# Nanobody substitutions against phosphoribosyl-ATP diphosphatase

The target is phosphoribosyl-ATP diphosphatase from Alphaproteobacteria.

Target sequence: MINELVKIIRERKNSNPDKSYTSSLLSGGLDKCIDKLEEEFGELKESLNKKKNEVHETADLLYHLLVALEAADVKFEDVLKELEKRKEQSGLEEKNNRS

Starting nanobody, numbered sequentially along the chain: EVQLVESGGGLVQAGGSLGLSCSASGLTISDLNFGWYRQAPGKQREFVARIKSHGRTRYADTVKGRFTISRDNAKNTVYLQMNSLKPEDTAVYYCSSVDMFGELYWGQGTLVTVSS

This is the structural model for those sequences.
């Protein structure tokens, strides 16, 4: 599912910004995408504190994070590779400590 | 075909109130975010208010405390209640659907004129 979301964001990069919200964000450049990400983080923070709408606000933040990464030419696949690398190293360290 | 149609614009005296409506057709609004924007002559279109599908709202600082955005999903309609109107609020007001993966739709606009 996340990979499908990333694909959609990439496909919308050159779409008409008057017809696509993703394209309007990307056409505004990295600074616009970061500003929107900050706005959505503030909304998630309030949502977590009030214990209301946490799932919706988390989805909003995640989407805007992926758009900002695309605007910065950061491949989300490389972020996933980094997390997988850390998981494998943690598993190897745990195994060594048992032996 | 998806259409957003604004209504409720008109002439009102400063300090007065006016209610705008945005009726959607060709889609169900329950999963969509909506915004109101306005454009005065010779100025850029500016953000006024936004309501998320779950009801969370955001307002521009210039209208906070005076304007209220709301939605009625059963009527497929979004509203903007404007109170304590000032001449600076004179503009064409646009309704917009803000869907992260869907289309971005705009209404044709409704003129609000606030006289002193």
């Amino acid at each position: 599912m996340i990979n499908e979301l990333v694909k959609i964001i990439r496909e919308r990069k050159n779409s008409n910004p008057d017809k696509s919200y993703t394209s309007s964000l990307l056409s505004g450049g990295l600074d616009k995408c970061i500003d929107k990400l900050e706005e959505e983080f503030g909304e998630l923070k309030e949502s977590l504190n009030k214990k209301k709408n946490e799932v919706h606000e988390t989805a909003d933040l995640l989407y805007h994070l992926l758009v900002a990464l695309e605007a910065a030419d950061v491949k989300f696949e490389d972020v996933l590779k980094e997390l997988e690398k850390r998981k494998e190293q943690s598993g190897l360290e745990e195994k060594n400590n048992r032996s | 075909e998806v259409q957003l149609v604004e209504s409720g614009g008109g002439l009102v005296q400063a300090g007065g109130s006016l209610g705008l409506s945005c009726s959607a057709s060709g889609l169900t609004i329950s999963d969509l975010n909506f915004g109101w924007y306005r454009q005065a002559p010779g100025k850029q279109r500016e953000f006024v208010a936004r309501i998320k599908s779950h009801g969370r709202t955001r307002y521009a600082d210039t209208v906070k405390g005076r304007f209220t955005i709301s939605r009625d999903n059963a009527k497929n309609t979004v509203y903007l209640q404007m109170n304590s109107l000032k001449p600076e609020d004179t503009a064409v007001y646009y309704c917009s659907s803000v869907d992260m993966f869907g289309e971005l739709y705009w209404g044709q606009g409704t003129l609000v004129t606030v006289s002193s």

All structures and binding effects described here are computed predictions, and only experiments could confirm them.

1. What does K52N/R58I/D99R/L104M do to the starting design, our first template? Prediction: The modelled interaction gets much weaker. In the template, CDR2 residues Lys52 and Arg58 form salt bridges with acidic target side chains, CDR3 residue Leu104 rests on the target's Asp18–Ser20 loop, and Asp99 has no steady contact. The variant cannot be placed reliably. Losing the salt bridges is a plausible cause, though the substitutions are not separated here.

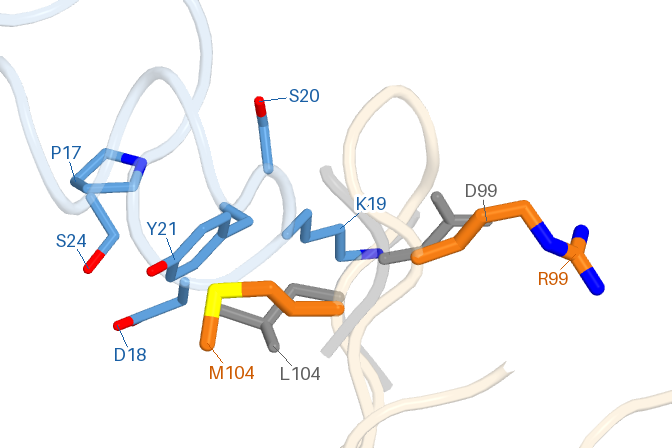
L104M and D99R near target residues Pro17 to Tyr21 and Ser24, with old side chains gray, new ones orange and the target's residues blue. The close-ups each come from a single predicted structure, whose polar contacts are dashed; the text follows the consensus of the predictions, so the two can differ.

2. How does R58E fare alone? Prediction: It is a poorer predicted binder. Arg58 lies against the target's Glu39 and forms a salt bridge with it, whereas the glutamate variant has no dependable pose. Reversing the charge probably turns attraction into repulsion.

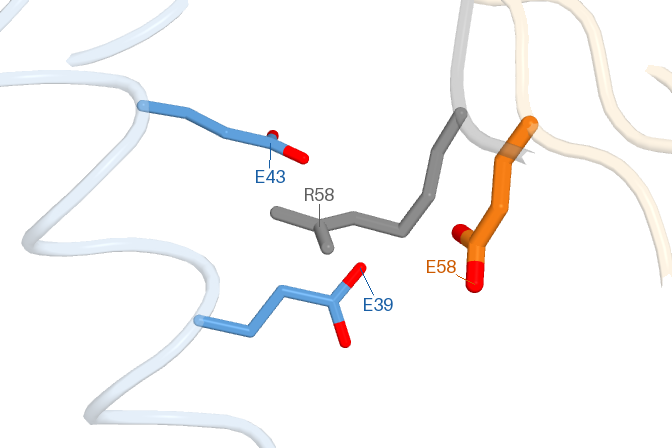
R58E beside target residues Glu39 and Glu43.

3. What follows from R50N/S53D/M100I/F101I? Prediction: The variant comes out behind, and its position on the target is uncertain. In CDR2, Arg50 pairs with the target's Glu39 and Glu43, while Ser53 only grazes its His56. In CDR3, Met100 contacts target Asp60 and Tyr63, and Phe101 contacts Leu5, Ile8 and Arg12. Making CDR2 more negative may hurt, but so may either isoleucine.

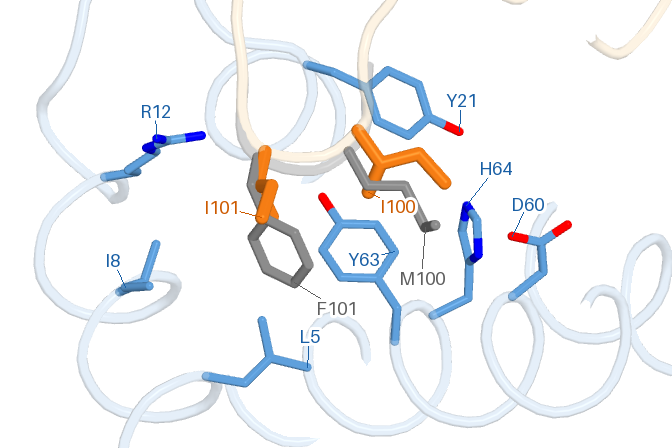
F101I and M100I with target residues including Leu5, Ile8, Arg12, Asp60 and Tyr63.

4. What happens with R50G? Prediction: The modelled interaction gets weaker, and no reliable pose emerges. Glycine has no side chain to reach the target's Glu39 and Glu43. Those salt bridges apparently outweigh any repulsion between Arg50 and the nearby target Lys36.

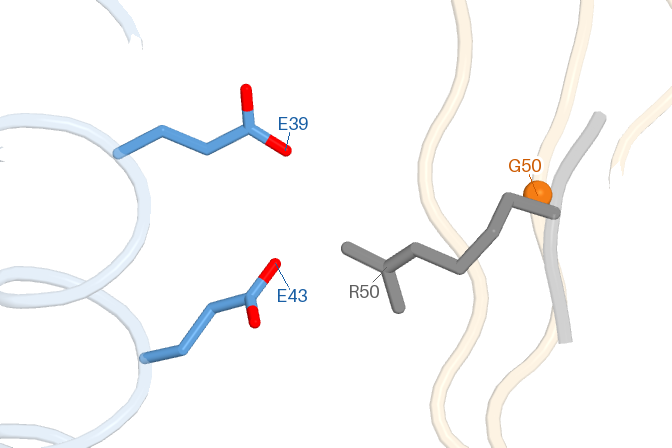
R50G near target residues Glu39 and Glu43.

5. What is the effect of K52A? Prediction: This is a far poorer predicted binder, with no convincing placement. Lys52 forms salt bridges with the target's Glu40, Glu43, Glu57 and Asp60. Alanine is short and uncharged, so this acidic cluster presumably loses its central partner.

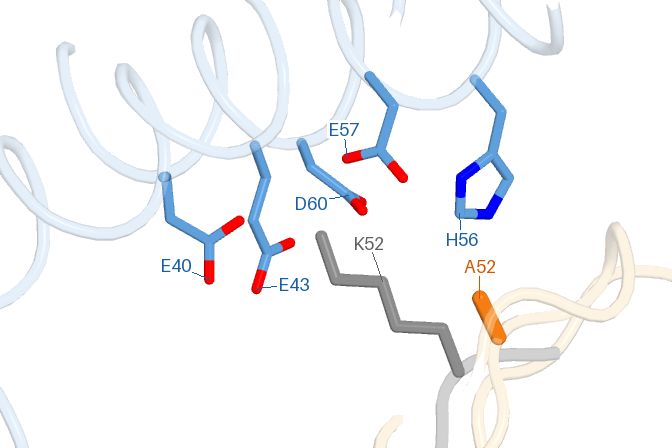
K52A among target residues Glu40, Glu43, His56, Glu57 and Asp60.

6. How does L104I compare with the template? Prediction: It comes out behind. Isoleucine keeps the backbone hydrogen bond to target Lys19, but its packing shifts from Asp18–Ser20 to Lys19–Tyr21. Elsewhere, the binder's Phe101 leaves target Leu5, and its Arg56 trades a salt bridge with Glu43 for one with Glu57 and a hydrogen bond to the Glu43 backbone. Branching nearer the backbone may fit this loop less well.

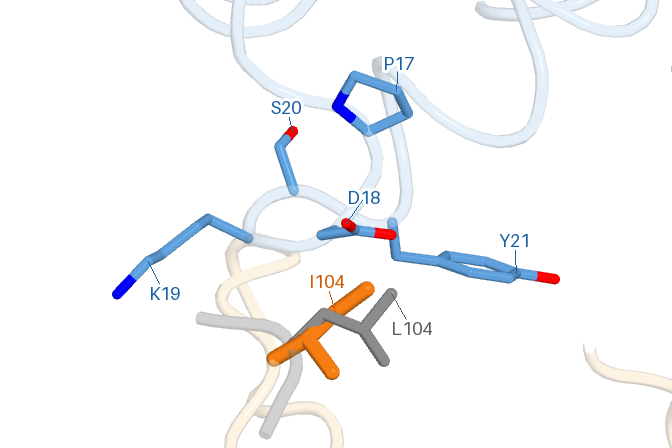
L104I against target residues Pro17 to Tyr21.

7. What does G102Y do in CDR3? Prediction: The modelled interaction gets much stronger, and this becomes the template. Gly102 hardly reaches the target's Arg12 and Lys19. Tyrosine lies against target Tyr21 and Tyr63, and its backbone hydrogen-bonds to that of Tyr21. The aromatic packing and backbone pairing seem to more than repay the contacts that binder Phe101 loses with Leu5 and Ile8.

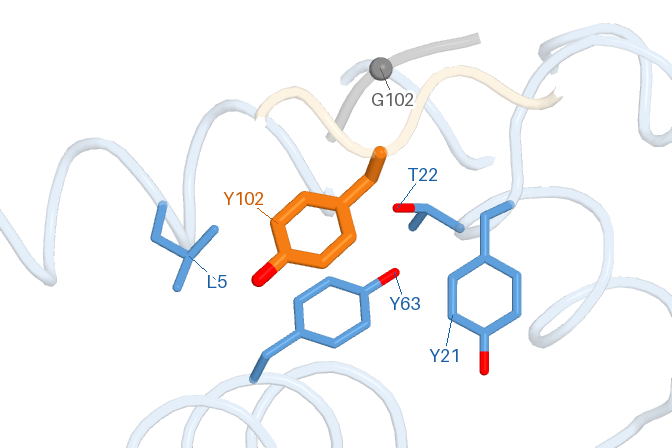
G102Y with target residues Leu5, Tyr21, Thr22 and Tyr63.

8. Where does R56H in CDR2 leave the design? Prediction: It comes out about level and is not kept. Histidine still rests on target Glu43, and a hydrogen bond to Glu46 replaces arginine's salt bridge. The binder's Arg50 also gains a salt bridge to Glu40, and its His54 contacts Glu57. A polar partner seems sufficient at position 56.

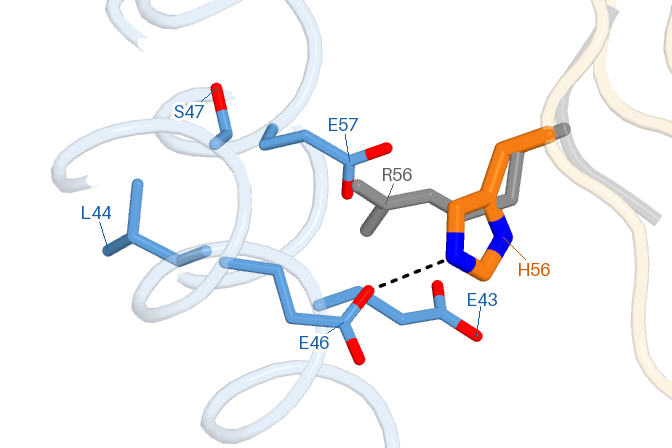
R56H near target residues Glu43, Glu46 and Glu57.

9. What comes of V98L in CDR3? Prediction: The result is a poorer predicted binder. Both valine and leucine contact the target's Tyr21, so the contacts do not explain the difference. The larger side chain may simply fit less comfortably.

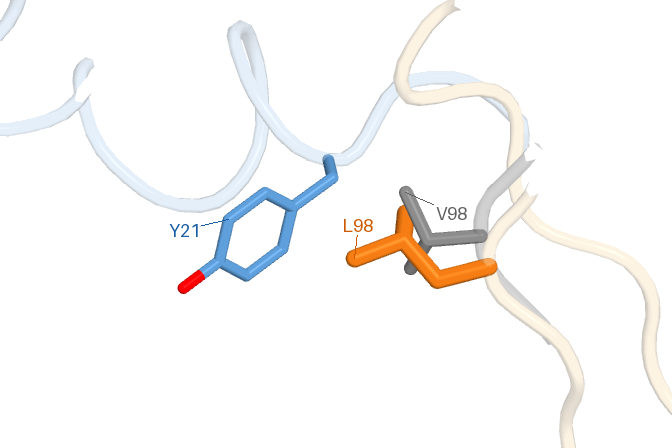
V98L beside target residue Tyr21.

10. How does S53T/F101L/Y102F/L104K perform? Prediction: It falls far behind, although most contacts survive. Thr53 still brushes target His56, Leu101 makes a backbone hydrogen bond to Arg12, Phe102 keeps tyrosine's contacts and adds Leu5, and Lys104 keeps leucine's. The binder's His54 loses a hydrogen bond to target Asn53. These small differences do not account for so large a drop or single out a substitution.

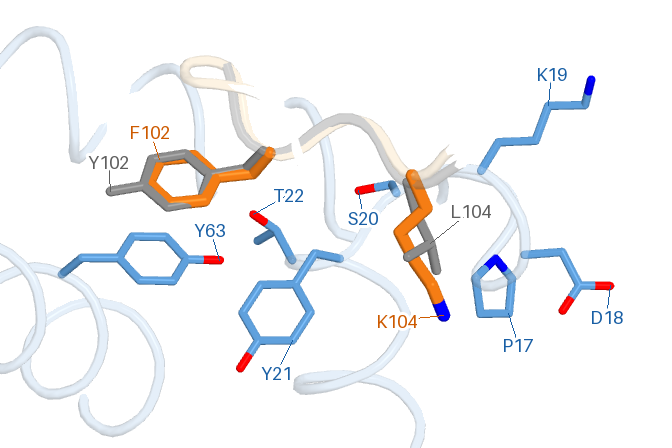
L104K and Y102F with target residues Pro17 to Thr22 and Tyr63.

11. What does N33Y in CDR1 change? Prediction: It is a better predicted binder and becomes the template. Asn33 has no lasting contact, whereas tyrosine reaches the target's Tyr21 and His64 and hydrogen-bonds to Glu40. A ring with a polar tip appears to suit this meeting of aromatic and acidic surfaces, even though binder His54 loses its hydrogen bond to target Asn53.

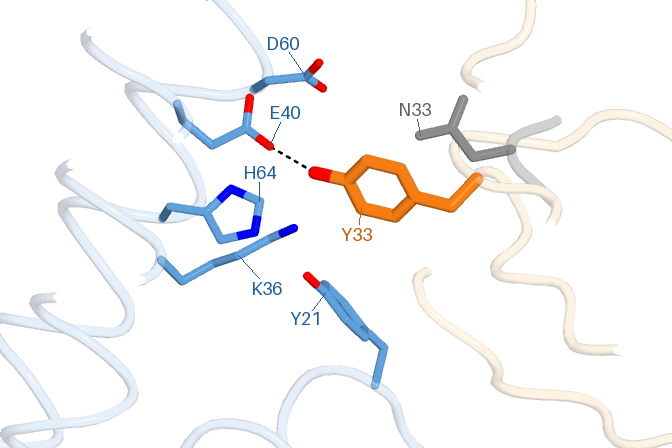
N33Y among target residues Tyr21, Lys36, Glu40, Asp60 and His64.

12. What results from Y33N/T57I/F101L/Y102R? Prediction: The modelled interaction weakens sharply. Returning to Asn33 gives up the contacts with target Tyr21, Glu40 and His64, which likely explains part of the loss. Binder position 57 stays out of steady contact, and position 101 still just skims target Arg12. Arg102 keeps the contacts with Tyr21 and Tyr63 and adds a salt bridge to Asp60, but this does not rescue the combination.

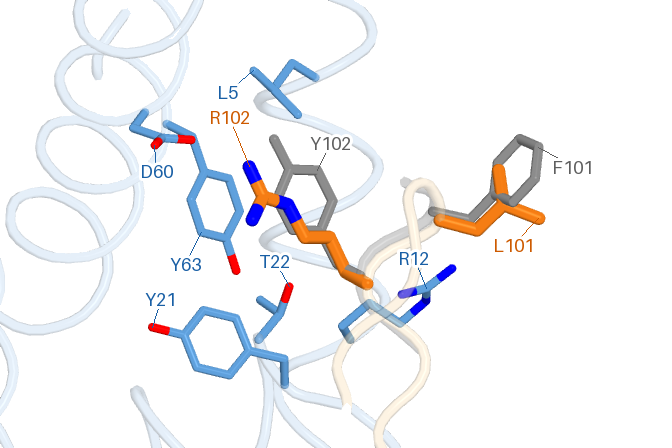
Y102R and F101L with target residues including Arg12, Tyr21, Asp60 and Tyr63.

13. What does Y102V do alone? Prediction: It comes out far behind. Valine loses the packing against target Tyr21 and Tyr63 and the backbone bond to Tyr21, only grazing Arg12. The binder's Tyr33 shifts from Tyr21 to Asp60, its Glu103 loses a salt bridge to Arg12, and its Met100 picks up Arg12 and Tyr63. This rearrangement suggests that the large ring helps hold CDR3 in place.

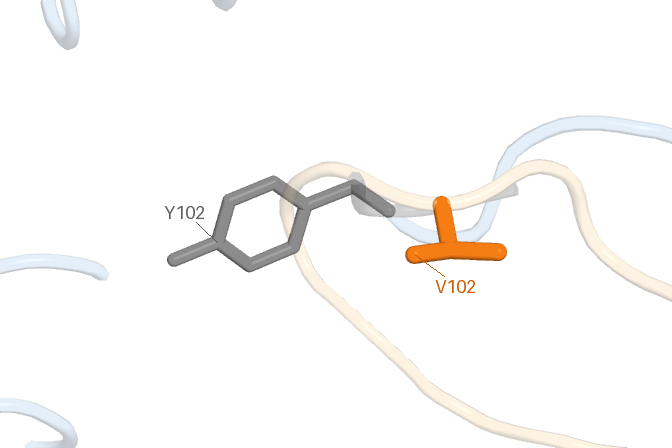
Y102V with the old binder laid onto the new pose, and no target residue near enough to be drawn.

14. What is the outcome of R56H/M100P/F101D/E103N? Prediction: The modelled interaction gets stronger, giving a new template. His56 again hydrogen-bonds to target Glu46 in place of a salt bridge. Position 100 has no steady contact before or after. Asp101 gains a backbone hydrogen bond to target Arg12, Asn103 gives up glutamate's salt bridge to it, and binder Tyr33 adds contact with Asp60. Since R56H was neutral earlier, the gain may come from CDR3, perhaps through proline stiffening the loop, but no substitution can be credited individually.

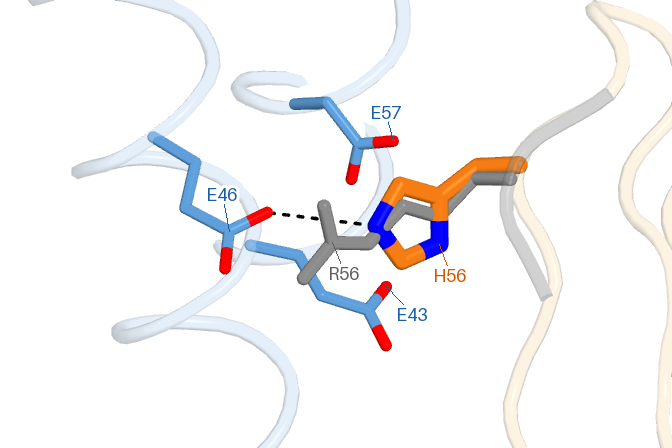
R56H with target residues Glu43, Glu46 and Glu57.

15. How does S53T fare by itself? Prediction: The modelled interaction is essentially unchanged, and the template stays. Ser53 only brushes the target's His56, and threonine makes no steady contact. This peripheral position seems to tolerate an extra methyl group.

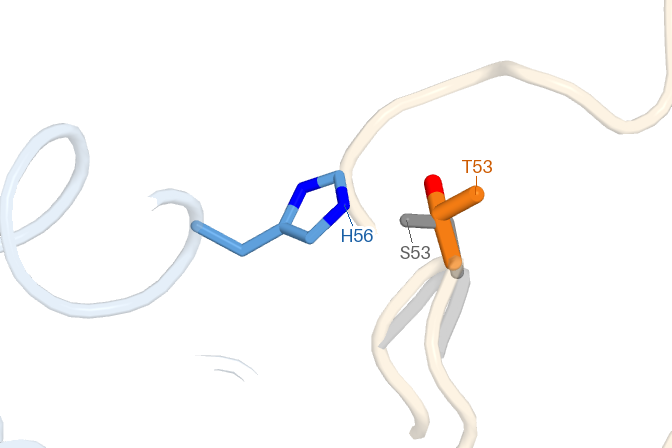
S53T near target residue His56.

16. What happens with R50N/R58S/V98M/N103K? Prediction: This is a much poorer predicted binder. The arginines' salt bridges to target Glu43 and Glu39 disappear, leaving Asn50 grazing Lys36 and Ser58 hydrogen-bonded to Glu43. Met98 still meets target Tyr21, but binder Tyr33 no longer does, and Lys103 remains marginal. The lost charge pairs are a likely contributor, consistent with trials 2 and 4.

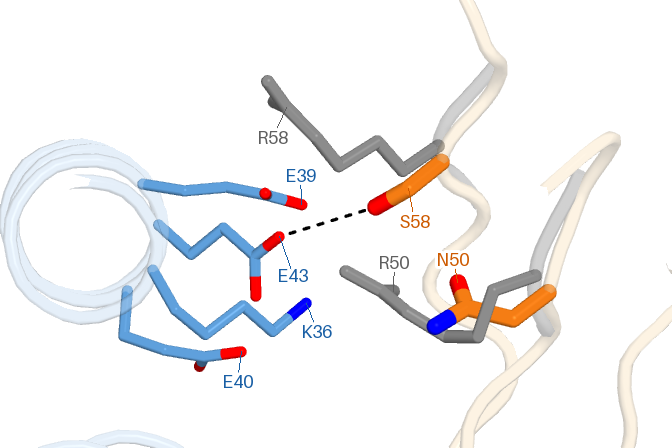
R58S and R50N near target residues Lys36, Glu39, Glu40 and Glu43.

17. What does K52H/S53T/R58K/L104D do? Prediction: It comes out far behind, with no trustworthy pose. Histidine, usually uncharged, is an unlikely substitute for Lys52 in the target's acidic cluster, and Asp104 brings negative charge where leucine lay against target Asp18. Both are suspects. S53T was neutral alone, and Lys58 at least keeps the charge that paired with target Glu39.

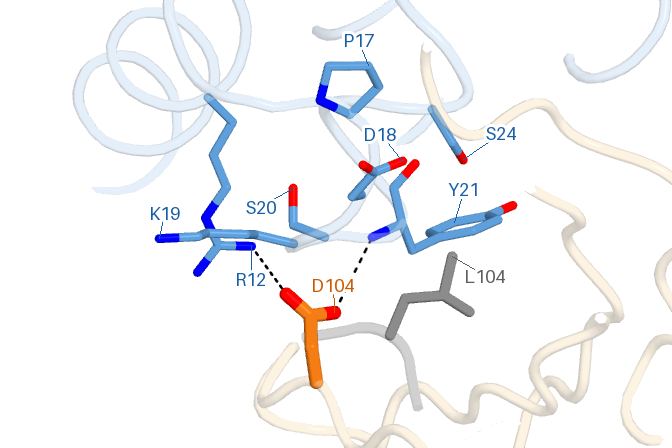
L104D with target residues Arg12, Pro17 to Tyr21 and Ser24.

18. What is the effect of R50Q/R58H/Y102R/L104R? Prediction: The modelled interaction gets far weaker. Gln50 hydrogen-bonds to target Lys36 and Glu39, and His58 to Glu39, but the salt bridges from these positions are gone. Arg102 retains tyrosine's contacts, while Arg104 keeps the backbone bond to target Lys19 but leaves Ser20 and Tyr21. Binder Tyr33 also loses contact with Asp60. Weaker charge pairing and reduced packing may both contribute.

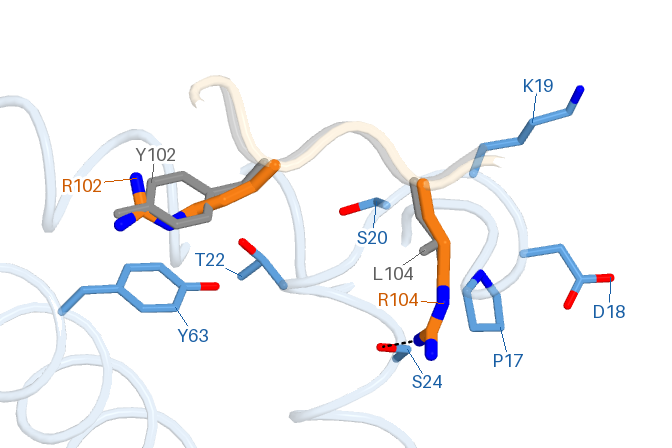
L104R and Y102R with target residues including Asp18, Lys19, Ser20 and Tyr63.

The best design overall is the template from trial 14. It carries N33Y/R56H/M100P/F101D/G102Y/E103N and is a far better predicted binder than the start, with a confidently modelled interface.

Final sequence: EVQLVESGGGLVQAGGSLGLSCSASGLTISDLYFGWYRQAPGKQREFVARIKSHGHTRYADTVKGRFTISRDNAKNTVYLQMNSLKPEDTAVYYCSSVDPDYNLYWGQGTLVTVSS

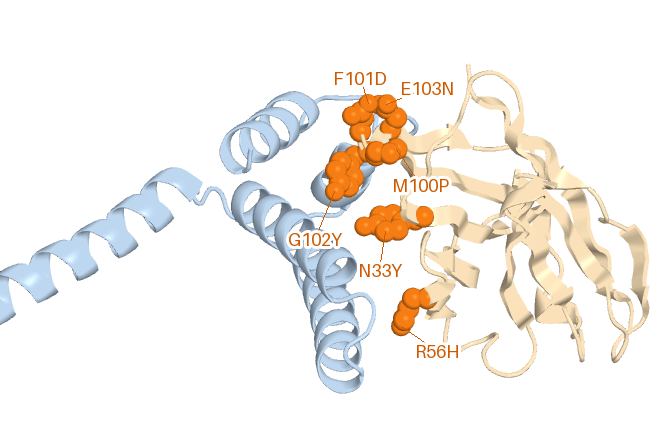
The whole final complex, with the target pale blue, the binder pale orange and side chains that differ from the start as orange spheres.

The predictions favor positive charge facing the target's acidic helices. Binder Lys52 matters most, pairing with Glu40, Glu43, Glu57 and Asp60, with support from Arg50 at Glu43 and Arg58 at Glu39. Position 56 accepts histidine or arginine beside target Glu46, and position 53 accepts serine or threonine.

They also favor aromatic packing around the target's Tyr21. Binder Tyr102 lies against Tyr21 and Tyr63 and pairs with the Tyr21 backbone, while Tyr33 reaches Tyr21, Asp60 and His64. Compact Val98 completes this patch, and Leu104 suits the target's Asp18–Tyr21 stretch. The Pro100, Asp101 and Asn103 combination, near target Arg12, is supported only as a group introduced with His56.

The predictions argue against removing or reversing the positive charges at binder positions 50, 52 and 58, putting a small residue at 102, or returning to asparagine at 33. Even leucine at 98 and isoleucine at 104 weaken the modelled interaction, so similar chemistry does not guarantee a similar fit.